Researcher: How does a binder grip a site where greasy and aromatic side chains on strands lie beside charged loops? It has to cover the nonpolar surface while giving partners to any polar groups it takes out of water. The target is a DUF4279 domain-containing protein from Burkholderiales, and the binder is a nanobody.

Target sequence: MQRHTLYAYVDGSDLEVVAASIEERLLLLAAAPGWVTSSPTVVNQKANVPGCRPGDLPDWDLGINLALPDPGAEPDGWFSDVERIAGQLAKLHAAFGREFVIGIADNVRGIAEDLFFIESDAPDLDRLRSAIGVRGG

Starting nanobody: QLQLQESGPGLVKPSETLSLTCTVSGGSVRSSRVYWGWIRQPPGKGLEWIGHINRYGFTYFEPSLENRVTISVDTSKNQFSLKLSSVTAADTAVYYCARIDILVNNEHRGQGTLVTVSS

Computed backbone of the complex, before any changes:
Amino acid sequence: MQRHTLYAYVDGSDLEVVAASIEERLLLLAAAPGWVTSSPTVVNQKANVPGCRPGDLPDWDLGINLALPDPGAEPDGWFSDVERIAGQLAKLHAAFGREFVIGIADNVRGIAEDLFFIESDAPDLDRLRSAIGVRGG
Amino acid sequence: QLQLQESGPGLVKPSETLSLTCTVSGGSVRSSRVYWGWIRQPPGKGLEWIGHINRYGFTYFEPSLENRVTISVDTSKNQFSLKLSSVTAADTAVYYCARIDILVNNEHRGQGTLVTVSS
């Protein structure tokens, strides 16, 4: 069905202190108007991992999903959605000291690949555009 | 292309430690939303999950094996490994390493390597 989903999640573990605050800001972002492709979806879900014990730090998906148009069928201005997400994540990085990973889940190939990290106030958007562009392989 | 390749001794003596390495190419062991796992298939039996590790080094093991299993990651070599101590003939199996993609609910498995526990 949907082939490519951009995921943009907090990198790292022990999110308990920041999770509610980050989620709140992501919900405000997702609810804002002006999305070219579709409104993104906020994710806040601890992973279910076999063998996890009480007290272990679970994997934690905290971030945002954006459905991407198929390569070659992108509407004009679609990348502004990605830039808008990256910009907000840079602000969250500055506010909370957390990095974010941006990647693409390819539901046809059955693989999710990390492509870019938000680790400063001023992410390199040209490099991000190039990284996202290789998803059509 | 993602490829996983098991390596290690095919023959291990009883009471010793079985040690295997999985070399990952076409991907990174530091990938987020991924578990790196070990699975085995004893002769004539089904697949048995052994355990897995995430990029942060957190390991999860089959409870019956937990006291004998270590899984670790070597990011500099893009590898992860299995150690299974105090082996017996019951540990004879084909061992597979695997990448488990959480976001797309998919498993990428290596070709497997036979390990025989024998005197």

Modeller: Every structure and outcome here is a computed prediction, untested by experiment. Residues are numbered sequentially along each chain, not by an antibody scheme. The starting nanobody has no reliable placement on the target, so its contacts are unknown.

Researcher: Is proline in place of Arg55, in the binder's CDR2 loop, bad news for binding?

Modeller: Yes, predicted binding suffers. Proline removes a positive charge and restricts the backbone, but this variant also lacks a reliable pose, so contacts cannot explain the drop.

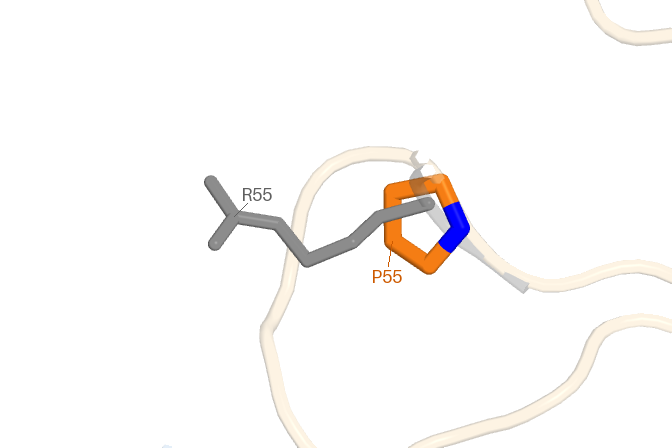
Proline in place of Arg55, with the old binder laid onto the new pose and no target residue near enough to draw; close-ups show old side chains gray, new ones orange and target residues blue. Throughout, dashed lines are the polar contacts of just the one model drawn; a bond that most other predictions lack is treated as absent in the text.

Researcher: Does binding survive intact with glycine in place of Arg33 in CDR1 and serine in place of Phe58 in CDR2?

Modeller: No, it is predicted to weaken relative to the start. Both edits remove large side chains, but the placement stays uncertain and neither can be singled out.

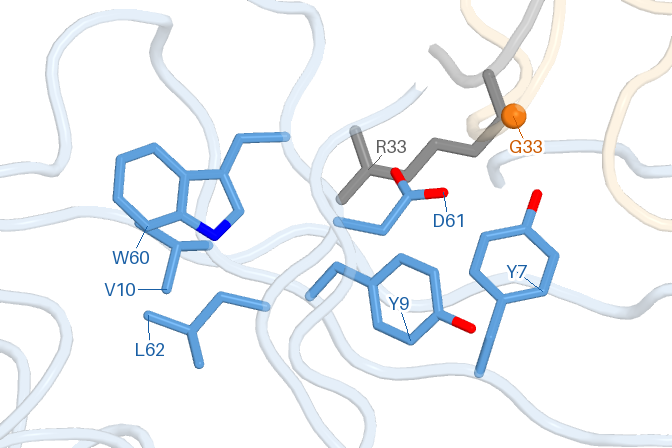
Glycine in place of Arg33, with target residues including Tyr7, Tyr9 and Trp60.

Researcher: Is histidine in place of Tyr56 in CDR2, with isoleucine in place of Leu103 in CDR3, an upgrade?

Modeller: No, a predicted downgrade. One edit shrinks a ring and the other moves a branch nearer the backbone, but there is no dependable pose to show which matters.

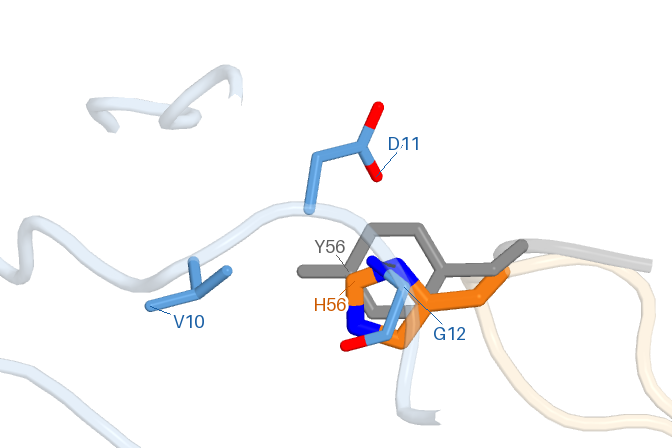
Histidine in place of Tyr56, with the old binder laid onto the new pose, beside target Val10, Asp11 and Gly12.

Researcher: What would you expect from arginine in place of Tyr56 together with serine in place of Phe58?

Modeller: Probably no real change in predicted binding. The placement is still unresolved, so this says little about whether those rings matter in a formed interface. The start remains the best design so far.

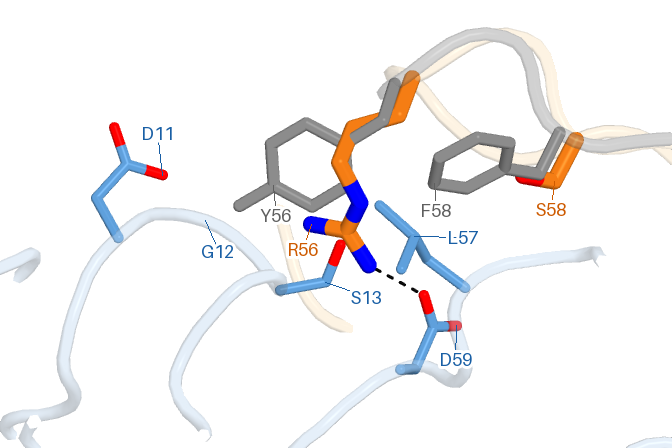
Arginine in place of Tyr56 and serine in place of Phe58, with target Asp11, Gly12, Ser13, Leu57 and Asp59.

Researcher: Is it bad news to put histidine in place of Tyr35 in CDR1 and isoleucine in place of Arg99 in CDR3?

Modeller: Yes, modelled binding suffers. No clear pose emerges, so the cause stays open.

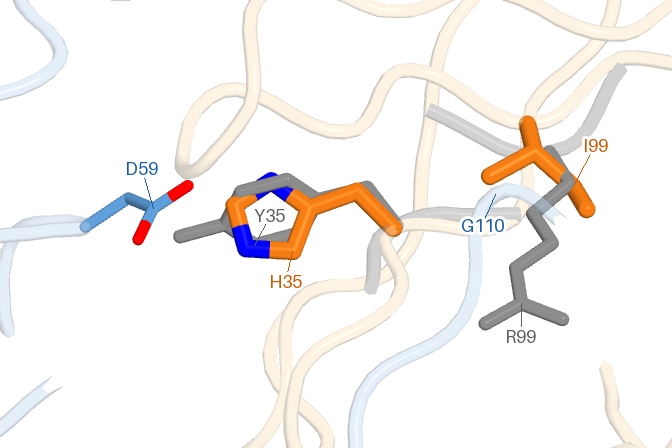
Histidine in place of Tyr35 and isoleucine in place of Arg99, with the old binder laid onto the new pose, near target Asp59 and Gly110.

Researcher: Does binding hold up with phenylalanine in place of Tyr60 in CDR2 and tryptophan in place of Arg99?

Modeller: No, it weakens in the prediction. The pair gives up a hydroxyl and a charge for more nonpolar surface, but there are no trustworthy contacts to interpret.

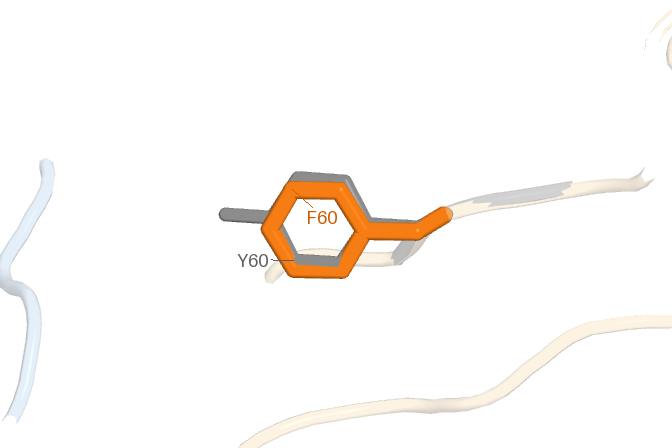
Phenylalanine in place of Tyr60, with the old binder laid onto the new pose and no target residue close enough to show.

Researcher: Is isoleucine in place of Arg33, with arginine in place of Thr59 in CDR2, an upgrade?

Modeller: Yes, a predicted upgrade, and the nanobody now takes a well-defined position. Its Ile33 rests against target Tyr7 and Tyr9, and its Arg59 forms a salt bridge with target Asp56. A hydrocarbon side chain plausibly suits those rings, and a positive charge suits the acidic loop residue. Either edit or both could account for the gain, and both carry forward.

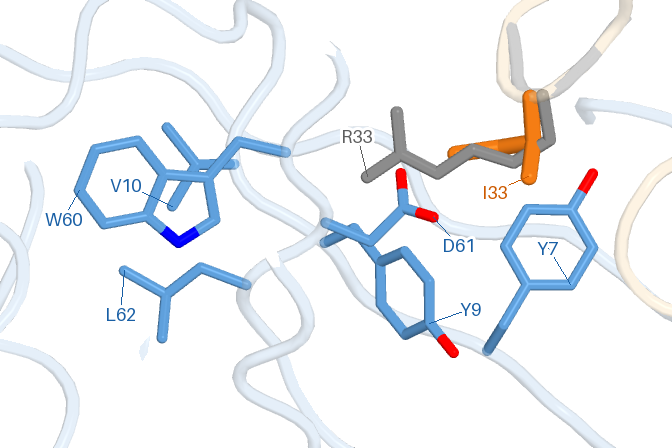
Isoleucine in place of Arg33, with target residues including Tyr7, Tyr9 and Trp60.

Researcher: In that design, Ser31 of CDR1 just grazes target Asp114. What should threonine in place of Ser31 do to binding, if anything?

Modeller: Probably strengthen it, by the prediction. Thr31 brushes target Ala112 as well as Asp114. Its extra methyl may fill a little space along the strand, though such light contact is a thin explanation. Thr31 joins the best design so far.

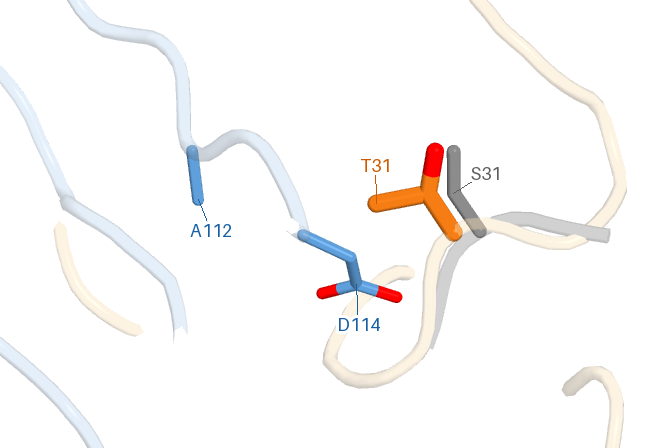
Threonine in place of Ser31, beside target Ala112 and Asp114.

Researcher: Take histidine in place of Ser32 in CDR1 and glycine in place of Asp101 in CDR3. Ser32 hydrogen-bonds to target Asp114 through both backbone and side chain. Asp101 lies against target Ile111 and hydrogen-bonds to the backbone of target Ala112. Is the pair bad news?

Modeller: Yes, predicted binding suffers badly, and the defined pose is lost. Histidine may be too bulky for the serine's bonding geometry, while glycine removes the aspartate's contacts and may loosen the loop. Their shares of the damage cannot be separated.

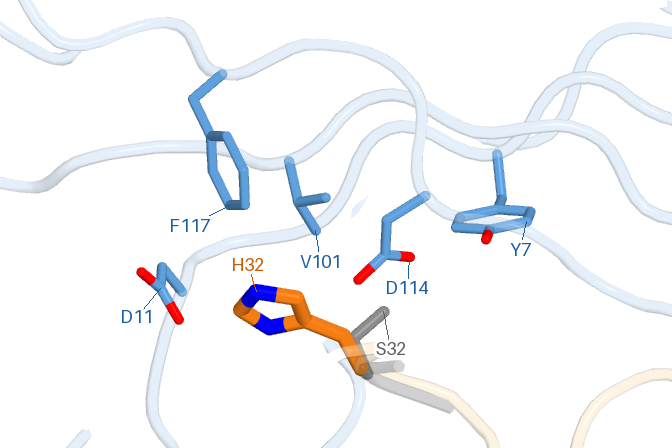
Histidine in place of Ser32, with target residues including Val101, Asp114 and Phe117.

Researcher: In CDR2, Arg59 pairs with target Asp56 but sits near the like charge of target Arg53, which the binder's Phe61 leans on. Does binding survive histidine in place of Arg59 and glutamate in place of Phe61 intact?

Modeller: No, computed binding weakens sharply. His59 only skims target Arg53 and Asp56, while Glu61 makes a salt bridge with that arginine. Elsewhere, binder Arg55 gains a salt bridge with target Asp114, and binder Asn54 and Tyr56 gain hydrogen bonds to target Asp59 and the Gly12 backbone, respectively. These apparently fail to repay the lost Asp56 pairing and aromatic packing, perhaps because polar groups must shed water to form new bonds.

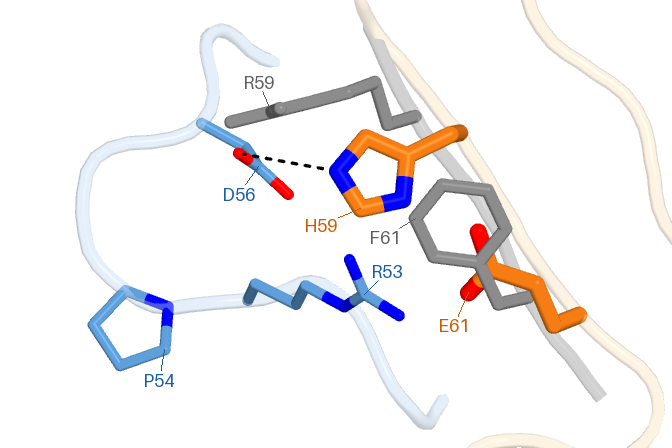
Histidine in place of Arg59 and glutamate in place of Phe61, with target Arg53, Pro54 and Asp56.

Researcher: Asn106 in CDR3 touches target Gly110 and hydrogen-bonds to its backbone. Is serine in place of Asn106 an upgrade?

Modeller: No, more of a sidegrade in the prediction. Serine keeps both interactions, although binder Val104 loses contact with target Ile111. A smaller polar side chain seems able to do the same job. The best design so far keeps Asn106.

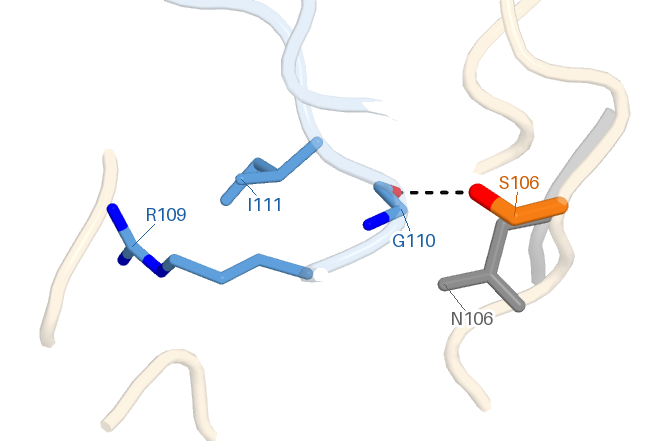
Serine in place of Asn106, beside target Arg109, Gly110 and Ile111.

Researcher: What would you expect from histidine in place of Ile33, which sits on target Tyr7 and Tyr9, plus glycine in place of Asn106, the partner of target Gly110?

Modeller: Probably much weaker binding, as modelled, with no reliable placement left. The more polar histidine may suit the tyrosines poorly, and glycine has no side chain to bond with the target's backbone. Either could be responsible.

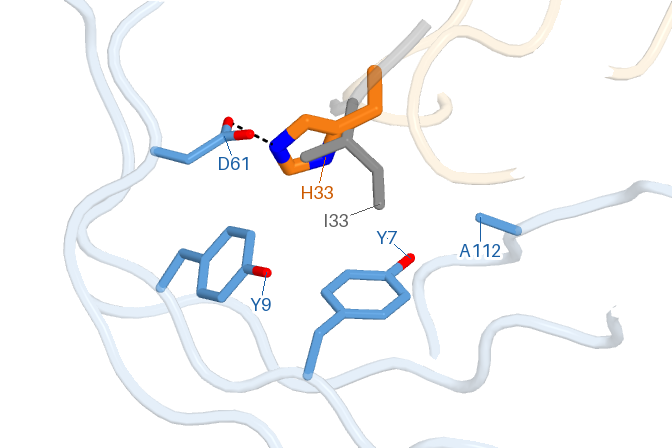
Histidine in place of Ile33, with target Tyr7, Tyr9, Asp61 and Ala112.

Researcher: Binder Phe58 nestles against target Val49, Pro58 and Asp59, and binder Asp101 engages target Ile111 and Ala112. Is asparagine in place of Phe58, with serine in place of Asp101, bad news?

Modeller: Yes, predicted binding falls steeply and the pose becomes uncertain. Asparagine probably cannot cover the valine and proline as a ring does, and serine may be too short to reach the target's backbone. Neither edit is tested alone.

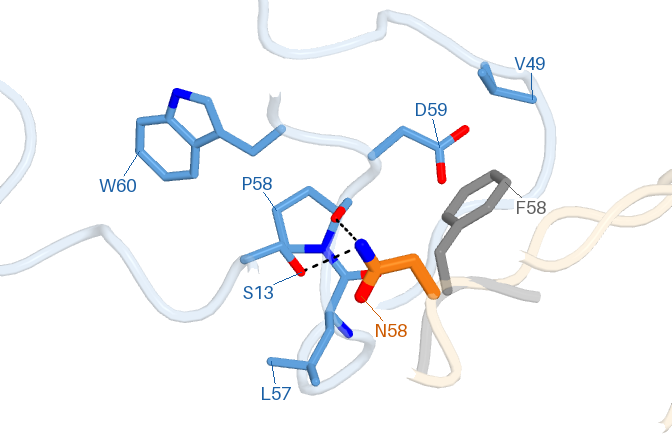
Asparagine in place of Phe58, with target residues including Val49, Pro58 and Asp59.

Researcher: Binder Arg99 also lies against target Ile111 and hydrogen-bonds to the backbone of target Ala112. Does binding survive leucine in place of Arg99 intact?

Modeller: No, this single edit greatly weakens predicted binding and leaves no clear pose. Leucine offers nonpolar surface but lacks arginine's reach, charge and hydrogen-bond donors, so greasiness alone seems insufficient. That fits the earlier setbacks with isoleucine and tryptophan here, though each came with another edit.

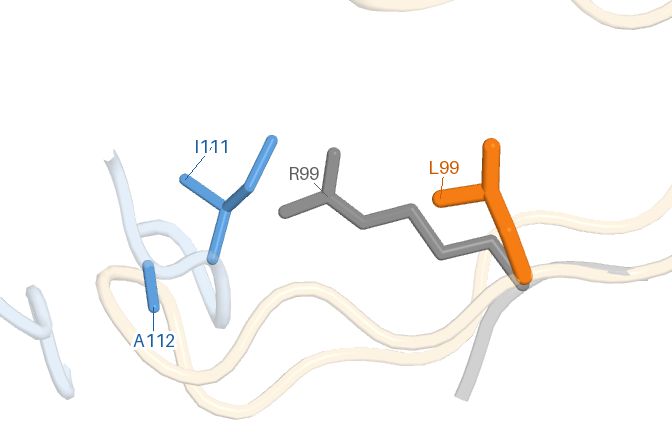
Leucine in place of Arg99, with the variant laid onto the earlier design's pose, beside target Ile111 and Ala112.

Researcher: In CDR3, Leu103 contacts target Tyr7 and Ala105, while His108 touches target Ile111 and hydrogen-bonds to the backbone of target Gly110. Is phenylalanine in place of Leu103, with serine in place of His108, an upgrade?

Modeller: No, a large predicted downgrade. Phe103 keeps target Ala105 but trades Tyr7 for Thr5 and Asn65. Ser108 makes no lasting contact, and the binder's framework Leu2 also loses target Ile111. Uncovering that isoleucine, losing the hydrogen bond and leaving the tyrosine could all contribute.

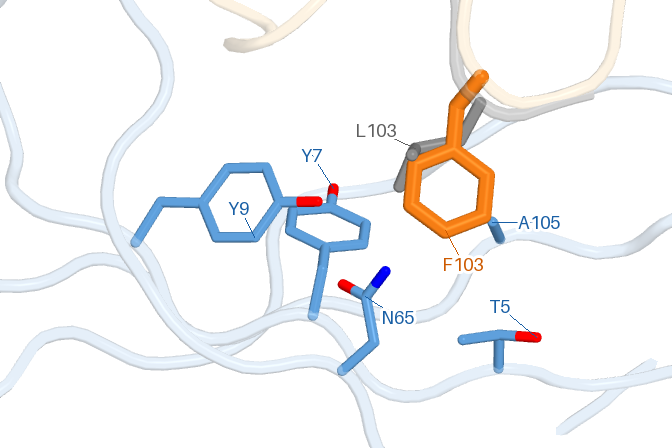
Phenylalanine in place of Leu103, with target Thr5, Tyr7, Tyr9, Asn65 and Ala105.

Researcher: Binder Thr31 lightly touches target Ala112 and Asp114, and Ile102 in CDR3 has no consistent target contact. What would you expect from isoleucine in place of Thr31 and threonine in place of Ile102?

Modeller: Probably stronger binding, according to the prediction, and both edits are kept. Ile31 settles against target Ala112 and Glu113, while Thr102 still finds no steady partner. Fuller packing by the larger side chain is a plausible reason, but an indirect effect of Thr102 on its loop cannot be excluded.

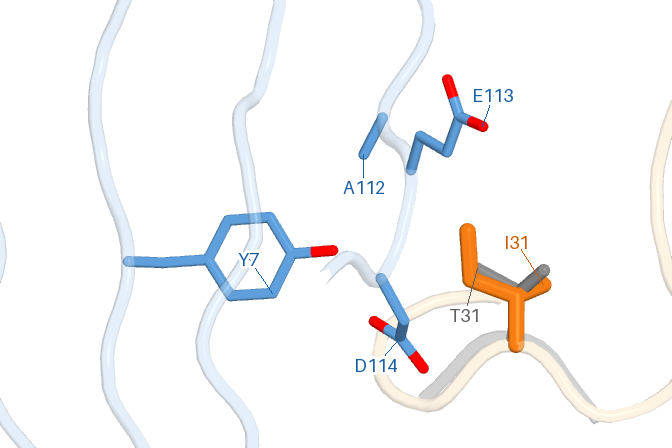
Isoleucine in place of Thr31, with target Tyr7, Ala112, Glu113 and Asp114.

Researcher: Which design is best overall?

Modeller: That one. It has isoleucine in place of both Ser31 and Arg33, arginine in place of Thr59 and threonine in place of Ile102. It is predicted to bind far better than the start, with a confidently modelled interface.

Final nanobody: QLQLQESGPGLVKPSETLSLTCTVSGGSVRISIVYWGWIRQPPGKGLEWIGHINRYGFRYFEPSLENRVTISVDTSKNQFSLKLSSVTAADTAVYYCARIDTLVNNEHRGQGTLVTVSS

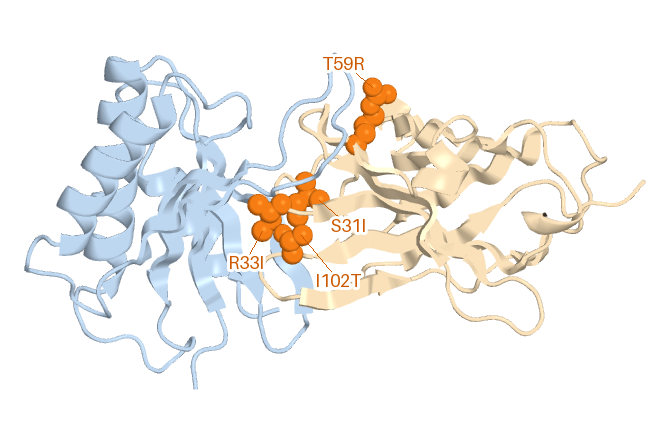
The whole final complex, with the target pale blue, the binder pale orange and side chains that differ from the start as orange spheres.

Researcher: So what does this target want from a binder?

Modeller: In CDR1, the predictions favor branched nonpolar side chains: Ile31 against target Ala112 and Glu113, and Ile33 against target Tyr7, Tyr9 and Ala112. Between them, small polar Ser32 bonds to target Asp114.

In CDR3, they favor side chains that both pack and hydrogen-bond to the target's backbone. Binder Arg99, Asp101, Asn106 and His108 do this along target Gly110 to Ala112. The evidence is clearest for Arg99, and serine is tolerated at 106. Binder Leu103 adds nonpolar contact with target Tyr7 and Ala105.

At the target's loops, they favor aromatic packing with matched charges. Binder Phe58 covers target Val49 and Pro58, and binder Phe61 rests on target Arg53. Binder Arg55, Arg59 and framework Glu66 pair with target Asp11, Asp56 and Arg53, respectively.

They argue against a purely greasy residue at binder position 99 and, less certainly because the edits come in pairs, against trimming contacting side chains, enlarging Ser32 or Leu103, or trading nonpolar packing for extra polar bonds.